The target is an Arm DNA-binding domain-containing protein from Pseudomonadota.

Target sequence: MSLTDTALKALKPKDASYIVSDDRGLYIEVLPSGSIVWRYRYRLDGKREKLTLGKYPALTLKNARLKRDEAAHLVALGQSPAQKKQQEKVAGAEDATVADVQTRGDTWYE

Starting antibody Fv, with each chain numbered sequentially and its residues prefixed H: (heavy) or L: (light) to set them apart from the target's: VH: EVQLQQSGAELVKPGASVKLSCTASGFTLTNLYIHWVKQRPEKGLEWIGRINSAIGSTKYDPKFQDKATITADTSSNTAYLQLSSLTSEDTAVYYCAGSFFLTLYYWGQGTTLTVSS VL: DIQMTQSPASLSASVGETVTITCRASGNIRGLVAWYQQKQGKSPQLLVYNANNLYDGVPSRFSGSGSGTQYSLKINSLQPEDFGSYYCQHKDFNSYTFGGGTKLEIK

Folding the sequences together gives this model.
């Protein structure tokens, strides 16, 4: 079941976060704060990983799908988009968030 | 609706420096890598380098590493290309382009730089 | 370093013909290639990403193909607006390399 722009505009926060899937591993998470976050979930080398792509509406449905397609191509090549994102932040040496560090912990929980 | 708007043409003398700008609209710069591409008259495209606008990290083609400096100002949604020690070989059209990871989805209109003594 | 050899450097064709432009990489680039069109006096525009994915809004007469070291852009039923230059590009996280370009001229 694929998302639409109409469905995205109609989303409302609830008391707990919830997800709504698009296609091929792309989904949104709607937080109680009202923040809407695009994520991409995939498997690589037997491990589940997820990558935060950005926030709706700044990252539109069209652009989230383009970003998912490019990330998926890297996964098909055996590369981890989540690890490359993290490696770039470490090389930059500034302001890595605690949230980004904690996201790495999900890759070994199947 | 994503647009990259570049600064106007520049005429400069050899040995000077110049700073070209690329302002994003319809999209927040921190969601893009901004690339710079050189095209001399009747020549092909040459990649100069790129910046991850969110964290300021850069990569350059080795032939431009001592020529070019790429920066970004997230508060003005603008990326910059500074070129130093200008020579006639730097006369070209300079494009900015935007990617999410690798592919250049969005292109500015180009800025013509003329270096003339 | 990956080098991209694009051929032909120039090509003359009539409206309605099918043309093919080729890029050869110096090593296996595993589909990490894009194709761009540049009309005279304009900026480049994306046609194809990841070797064979047609960018939204690009006419279906354009298609990309290839694997390993050999990649192609095909234009079926050439239209007058297809006149211009075409570039392939190898892209990975550490480097970006354009092919030398192909100038497509109407006979």
């Amino acid at each position: 079941m694929s998302l639409t722009d109409t469905a995205l505009k109609a989303l409302k926060p609830k008391d707990a976060s919830y997800i709504v899937s698009d296609d091929r591993g792309l989904y949104i998470e709607v937080l109680p704060s009202g923040s809407i976050v695009w994520r991409y979930r995939y498997r690589l080398d037997g491990k589940r990983e997820k990558l935060t792509l950005g926030k709706y509406p700044a990252l539109t449905l069209k652009n989230a799908r383009l970003k998912r397609d490019e990330a998926a191509h890297l996964v098909a090549l055996g590369q981890s988009p989540a690890q490359k994102k993290q490696q770039e932040k470490v090389a930059g040496a500034e302001d890595a968030t605690v949230a980004d560090v904690q996201t790495r912990g999900d890759t070994w929980y199947e | 609706e994503v647009q990259l708007q570049q600064s106007g043409a520049e005429l400069v003398k050899p040995g000077a420096s110049v700073k070209l700008s690329c302002t994003a609209s319809g999209f927040t710069l921190t969601n893009l890598y901004i690339h710079w591409v050189k095209q001399r008259p009747e020549k092909g495209l040459e990649w100069i380098g790129r910046i991850n606008s969110a964290i300021g990290s850069t990569k350059y083609d080795p032939k431009f590493q001592d020529k070019a400096t790429i920066t970004a100002d997230t508060s003005s949604n603008t990326a910059y290309l500074q070129l130093s020690s200008l020579t006639s070989e730097d006369t070209a059209v300079y494009y900015c382009a935007g990617s999410f990871f690798l592919t250049l989805y969005y292109w500015g209109q180009g800025t013509t730089l003329t270096v003339s003594s | 370093d990956i080098q991209m050899t694009q051929s032909p450097a120039s090509l003359s064709a009539s409206v309605g013909e099918t043309v093919t432009i080729t890029c050869r990489a110096s090593g296996n680039i595993r589909g990490l290639v894009a194709w761009y069109q540049q009309k005279q006096g304009k900026s480049p525009q994306l046609l194809v990403y990841n070797a064979n994915n047609l960018y939204d809004g690009v006419p279906s007469r354009f298609s990309g193909s290839g694997s390993g070291t050999q990649y192609s852009l095909k234009i079926n039923s050439l239209q007058p607006e297809d006149f211009g230059s075409y570039y392939c590009q190898h892209k990975d996280f550490n480097s970006y390399t354009f092919g030398g370009g192909t100038k497509l001229e109407i006979k």

All structures and outcomes here come from computation, not from measurement.

## Step 1: H:Ile55 and H:Leu102

With histidine in place of H:Ile55 and lysine in place of H:Leu102, the design ranks lower than the start, which remains the running best. Originally the isoleucine, in CDR-H2, rests against Glu88, and the backbone of the leucine, in CDR-H3, hydrogen-bonds to Glu70. The variant cannot be placed reliably on the target, so no new contacts are available to explain the decline.

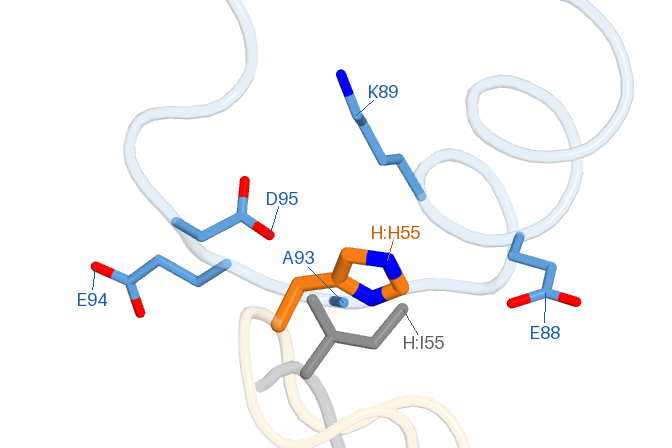
Histidine in place of H:Ile55 near Glu88 and Lys89, with the old side chain gray, the new one orange and target residues blue. In every panel, a dashed line is a polar contact in that particular model; the discussion ignores those that don't recur across predictions.

## Step 2: H:Ile55 and H:Leu102 again

Alanine in place of H:Ile55 and asparagine in place of H:Leu102 leave the ranking about level, and the start is retained. Alanine touches Lys89 instead of Glu88, while asparagine preserves the backbone bond to Glu70. A main-chain bond can survive a change of side chain, and neither large aliphatic group appears essential.

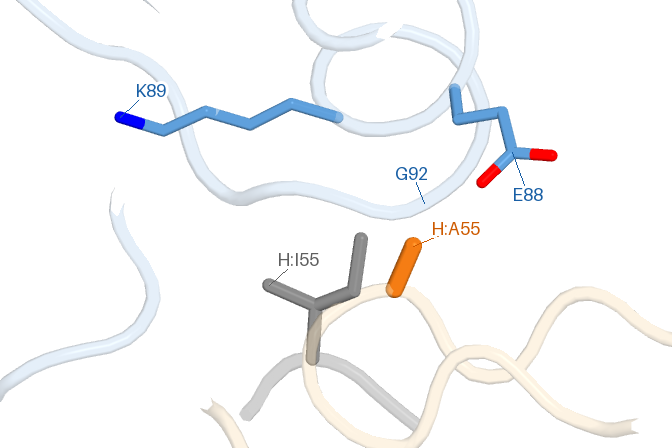
Alanine in place of H:Ile55, with Glu88, Lys89 and Gly92.

## Step 3: H:Phe101 and H:Tyr105

Asparagine in place of H:Phe101, together with histidine in place of H:Tyr105, is strongly disfavored by the calculation. In the running best, these CDR-H3 rings cover considerable surface: phenylalanine meets Leu51, Lys67, Glu70 and Ala71, and tyrosine meets Leu66. Smaller, more polar replacements may sacrifice that packing, but the variant yields no trustworthy arrangement in which to check.

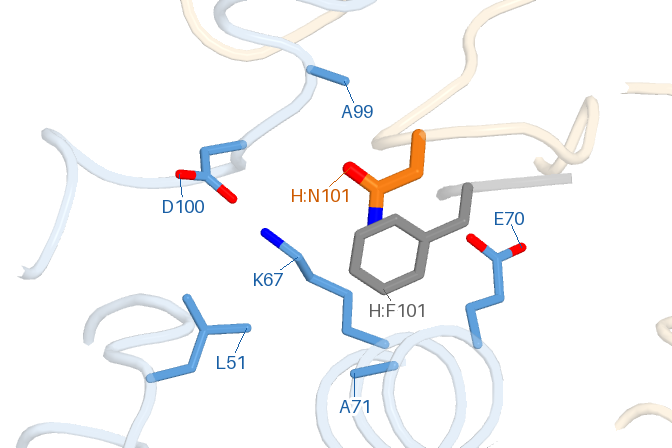
Asparagine in place of H:Phe101, with Leu51, Lys67, Glu70 and Ala71.

## Step 4: H:Thr28 and H:Phe100

A design with proline in place of H:Thr28 and leucine in place of H:Phe100 comes out far ahead in the prediction and becomes the running best. In CDR-H1, proline settles against the loop residue Ala58, which threonine only grazes. In CDR-H3, leucine keeps the ring's contacts with Asn63, Leu66 and Lys67 but gives up Leu59. Proline may steady its loop, and leucine may fit the target helix more easily; their contributions cannot be separated.

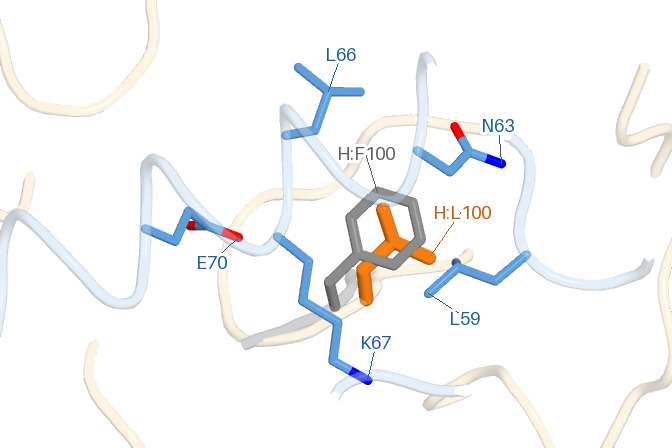
Leucine in place of H:Phe100, with Leu59, Asn63, Leu66 and Lys67.

## Step 5: H:Asn31 and H:Ala54

Isoleucine in place of H:Asn31 and glutamate in place of H:Ala54 rank higher, and both swaps are carried forward. Asparagine, in CDR-H1, scarcely reaches Ala58 and Leu59, whereas isoleucine packs against both as H:Phe27 loses them. The glutamate, in CDR-H2, has no lasting target contact, although nearby H:Ser57 gains a hydrogen bond to Glu88. A better nonpolar match to the target loop is a plausible explanation, though not an isolated one.

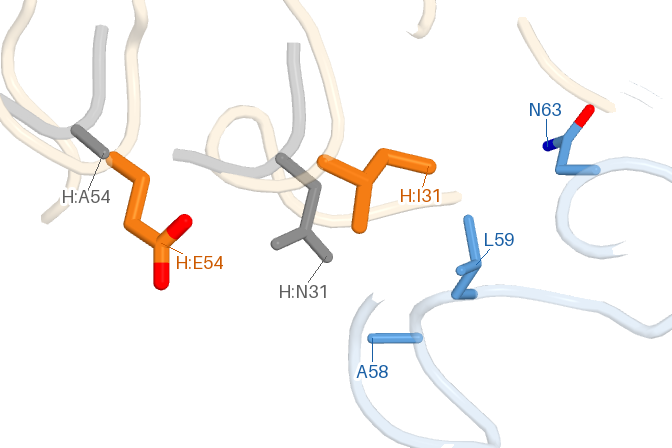
Isoleucine in place of H:Asn31 and glutamate in place of H:Ala54, with Ala58, Leu59 and Asn63.

## Step 6: H:Tyr33 and H:Asn52

The calculation is largely indifferent to phenylalanine in place of H:Tyr33 and isoleucine in place of H:Asn52, and neither is kept. Both original residues, in CDR-H1 and CDR-H2 respectively, touch Glu88 and hydrogen-bond to it. Isoleucine retains only the packing, and phenylalanine meets Trp108 instead. Either those bonds contribute little or nonpolar contact makes up for them.

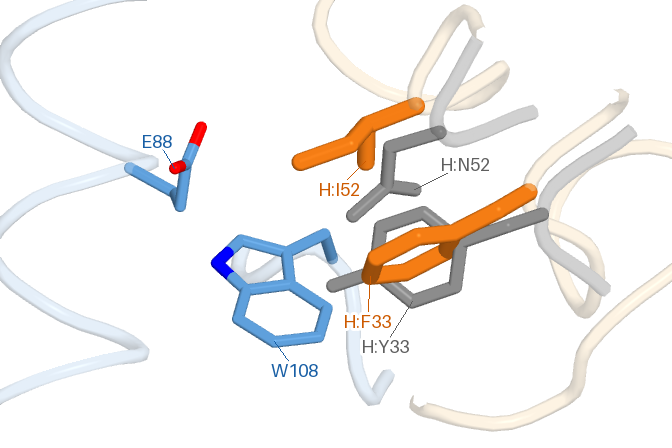
Phenylalanine in place of H:Tyr33 and isoleucine in place of H:Asn52, with Glu88 and Trp108.

## Step 7: H:Leu100 and H:Thr103

Tyrosine in place of H:Leu100 and aspartate in place of H:Thr103 come out behind the running best in the prediction. Tyrosine exchanges Leu66 for Leu59 and adds a hydrogen bond to Asn63. Aspartate keeps the backbone bond to Glu70, but substitutes a nearby negative charge for threonine's side-chain bond. Repulsion between the carboxylates is a likely cost, and the return of a ring at H:100 may be another.

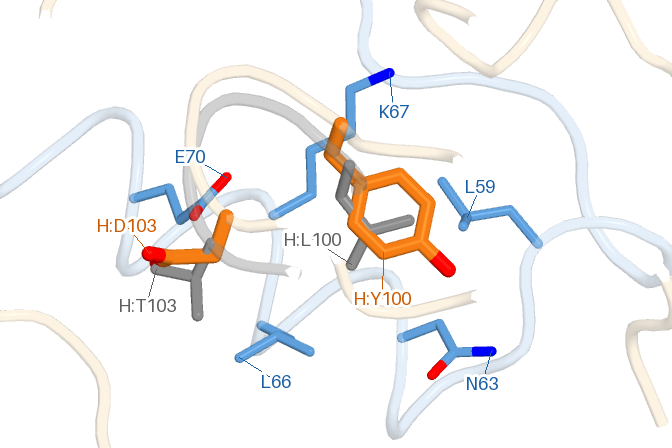
Tyrosine in place of H:Leu100 and aspartate in place of H:Thr103, with Leu59, Asn63 and Glu70.

## Step 8: H:Leu100 and L:Leu32

With valine in place of H:Leu100 and tryptophan in place of L:Leu32, the design roughly ties the running best, which stands. Valine reaches Asn63, Leu66 and Lys67 just as leucine does. In CDR-L1, tryptophan adds Leu74 to the existing contacts with His73 and Leu77, yet the broader coverage brings no net advantage in this pairing.

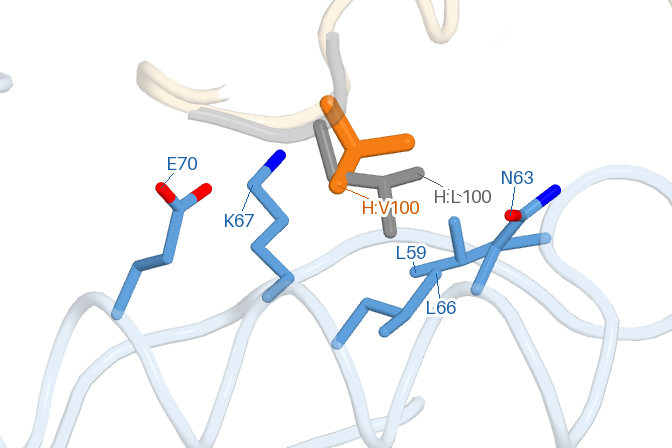
Valine in place of H:Leu100, with Asn63, Leu66 and Lys67.

## Step 9: H:Arg50 and H:Tyr105

Tyrosine in place of H:Arg50 and isoleucine in place of H:Tyr105 rank lower and are dropped. The arginine, in CDR-H2, forms a salt bridge with Glu88, while its neutral replacement finds no stable partner. Isoleucine holds Leu66 but loses Glu70, and CDR-H1 contacts with Ala58 also rearrange. Losing the charge pair may be responsible, as may the shorter reach at H:105.

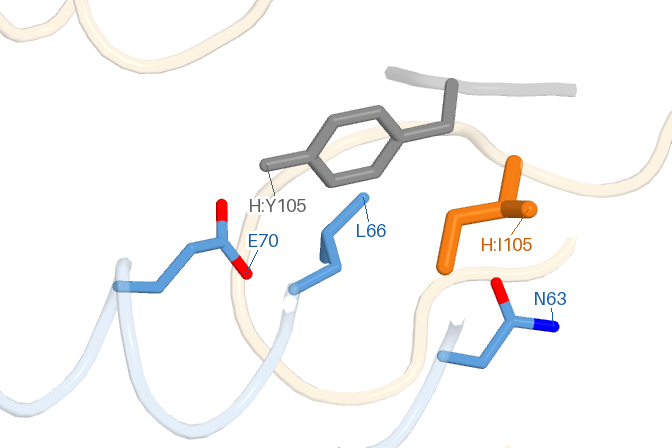
Isoleucine in place of H:Tyr105, with Asn63, Leu66 and Glu70.

## Step 10: H:Ile31 and H:Tyr33

Methionine in place of H:Ile31, paired with valine in place of H:Tyr33, is disfavored by the calculation. Methionine keeps Leu59 but trades Ala58 for Gly54, and valine loses the tyrosine's hold on Glu88 without gaining another. Since phenylalanine is tolerated at H:33 in step 6, the ring may matter more than the hydroxyl, although methionine could share the blame.

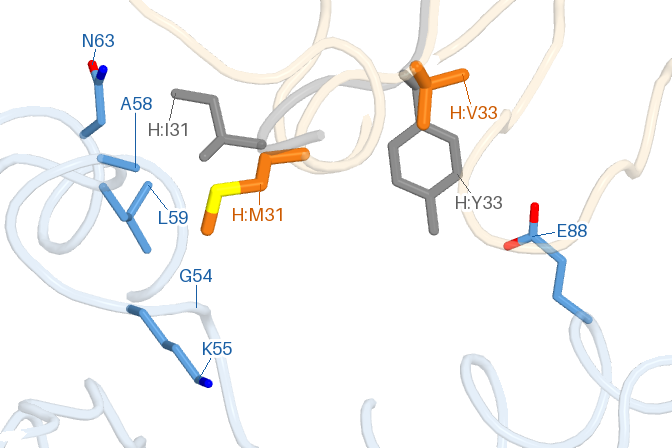
Methionine in place of H:Ile31 and valine in place of H:Tyr33, with Gly54, Ala58, Leu59 and Glu88.

## Step 11: H:Asn52 and L:Tyr55

Aspartate in place of H:Asn52 and glutamate in place of L:Tyr55 rank far lower than the running best. Aspartate pairs with Lys85, but it sets a negative charge beside Glu88 where asparagine donates a hydrogen bond, and H:Ser57 loses its bond to Glu88 too. Position L:55, in CDR-L2, only skims the target before and after. The contacts thus suggest repulsion at Glu88, without excluding a cost from the second acid.

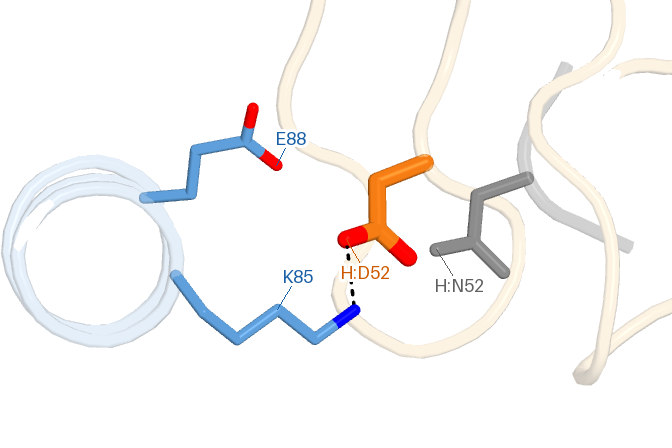
Aspartate in place of H:Asn52, with Lys85 and Glu88.

## Step 12: H:Thr58 and L:Arg30

Histidine in place of H:Thr58 and phenylalanine in place of L:Arg30 make little difference to the ranking and are not adopted. Neither residue at H:58, in CDR-H2, engages the target steadily. In CDR-L1, phenylalanine lies against Leu77 as arginine does, losing a hydrogen bond to that residue's backbone while its own backbone bonds to His73. The exchange appears about even.

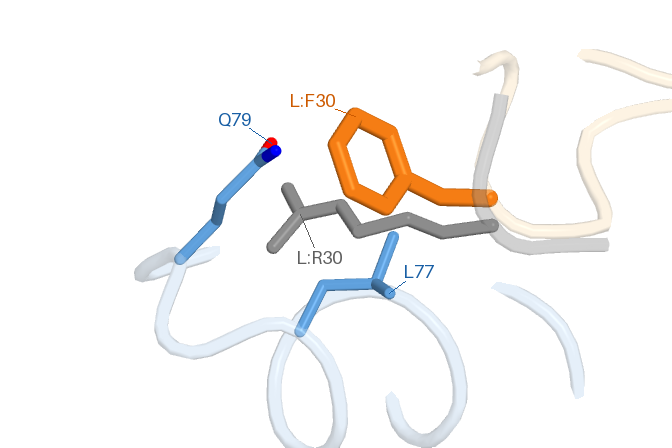
Phenylalanine in place of L:Arg30, with Leu77 and Gln79.

## Step 13: H:Phe101 and H:Tyr105 again

With aspartate in place of H:Phe101 and phenylalanine in place of H:Tyr105, the design comes out behind in the prediction. Aspartate keeps only the packing against Lys67 and brings its charge close to Glu70. The new phenylalanine retains Leu66 but exchanges Glu70 for Asn63. As in step 3, a polar group seems ill suited to H:101, though both steps also remove H:Tyr105.

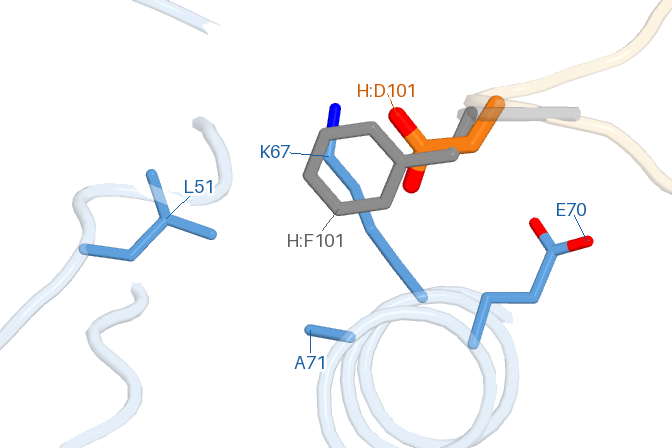
Aspartate in place of H:Phe101, with Leu51, Lys67, Glu70 and Ala71.

## Step 14: H:Phe101 and L:Phe93

Leucine in place of H:Phe101 and tryptophan in place of L:Phe93 are favored by the calculation, giving a new running best. Leucine loses Leu51 but still covers Lys67, Glu70 and Ala71, so a ring seems unnecessary there. In CDR-L3, where phenylalanine merely brushes Lys84, tryptophan lies against Leu74 and Lys84 and hydrogen-bonds to Gln79. Either swap could supply the gain.

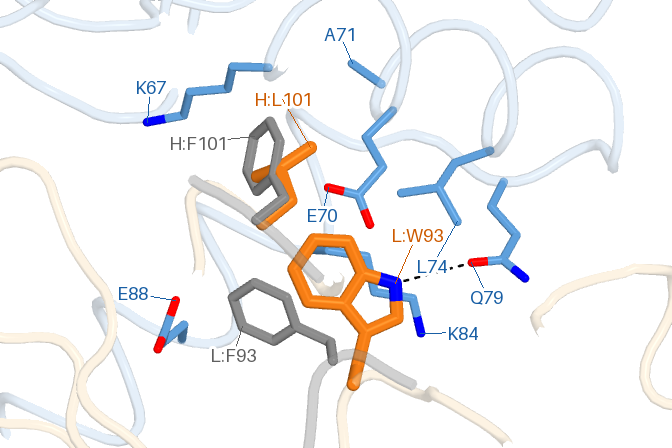
Leucine in place of H:Phe101 and tryptophan in place of L:Phe93, with Lys67, Glu70, Leu74, Gln79 and Lys84.

## Step 15: H:Ile55 and H:Leu101

Threonine in place of H:Ile55 and isoleucine in place of H:Leu101 come out about even with the running best, which is unchanged. Isoleucine reproduces the contacts of its isomer. Threonine makes only glancing contact where H:Ile55 packs against Glu88 and Lys89, and H:Asn52 and H:Ser57 lose contacts with Glu88. Close packing at H:55 again looks dispensable.

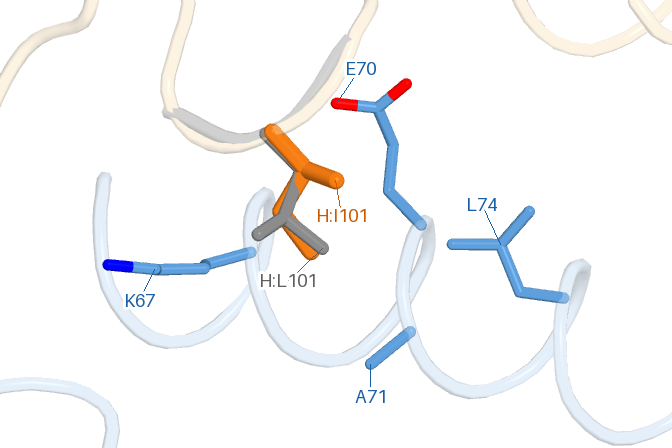
Isoleucine in place of H:Leu101, with Lys67, Glu70 and Ala71.

## Step 16: L:Lys91 and L:Trp93

Valine in place of L:Lys91 and aspartate in place of L:Trp93 rank higher, and both are kept. Lysine's salt bridge to Glu70 disappears, as do tryptophan's contacts, and neither new CDR-L3 residue holds the target steadily. Elsewhere, L:Arg30 and L:Leu32 gain contacts with His73 and L:Tyr49 with Leu66, while H:Leu102 loses Leu74. The light chain may sit better along the helix, but the contacts do not clearly explain the result.

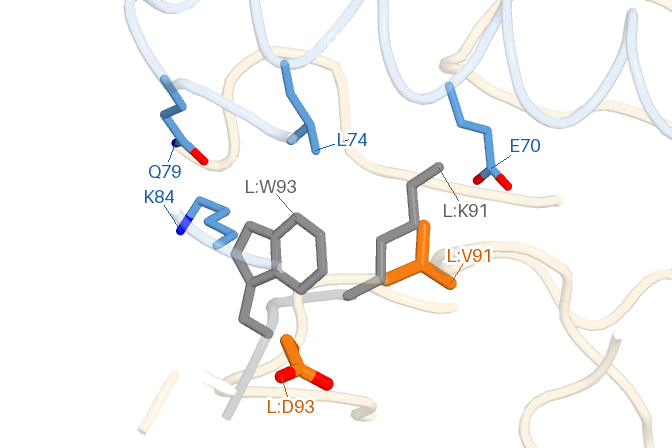
Valine in place of L:Lys91 and aspartate in place of L:Trp93, with Glu70, Leu74, Gln79 and Lys84.

## What the predictions favor

The design from step 16 is the best overall and ranks far higher than the start. It carries H:Pro28, H:Ile31, H:Glu54, H:Leu100, H:Leu101, L:Val91 and L:Asp93.

Final sequence: VH: EVQLQQSGAELVKPGASVKLSCTASGFPLTILYIHWVKQRPEKGLEWIGRINSEIGSTKYDPKFQDKATITADTSSNTAYLQLSSLTSEDTAVYYCAGSLLLTLYYWGQGTTLTVSS VL: DIQMTQSPASLSASVGETVTITCRASGNIRGLVAWYQQKQGKSPQLLVYNANNLYDGVPSRFSGSGSGTQYSLKINSLQPEDFGSYYCQHVDDNSYTFGGGTKLEIK

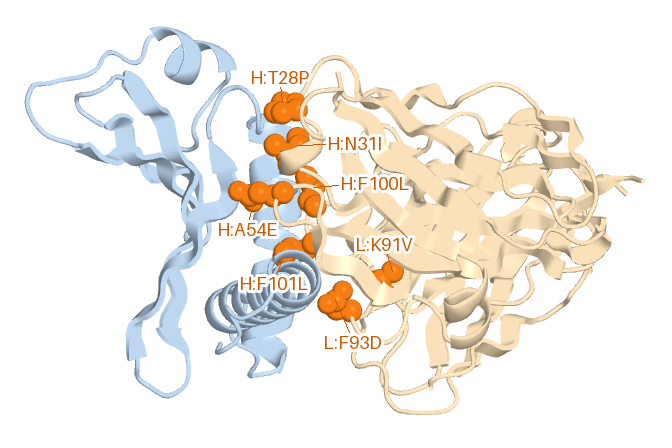
The final complex, with the target pale blue, the binder pale orange and side chains that differ from the start as orange spheres.

The confidently modelled interface centers on the helical stretch from Lys62 to Leu77. The predictions favor medium-sized aliphatic side chains against it: leucine or valine at H:100, and leucine or isoleucine at H:101. Around them, Glu70 takes hydrogen bonds from the H:102 backbone, H:Thr103 and H:Tyr105, while H:Tyr106 bonds to Asn63. The light chain extends the coverage through L:Tyr55 at Lys62, L:Tyr49 and L:Asn50 at Asp69, and L:Arg30 and L:Leu32 at His73 and Leu77.

On one flank, nonpolar H:Pro28 and H:Ile31 suit the loop around Ala58. On the other, Glu88 is met by positively charged H:Arg50, a ring at H:33 and neutral residues at H:52, H:55 and H:57, and its individual hydrogen bonds seem negotiable.

Because the swaps come in pairs, these preferences remain inferences. The predictions argue against acids beside Glu70 or Glu88 (H:101, H:103, H:52), small polar groups at H:101, and removal of H:Arg50, H:Tyr105 or the ring at H:33. They do not require target contact from L:91 or L:93, and added contacts alone do not ensure stronger predicted binding.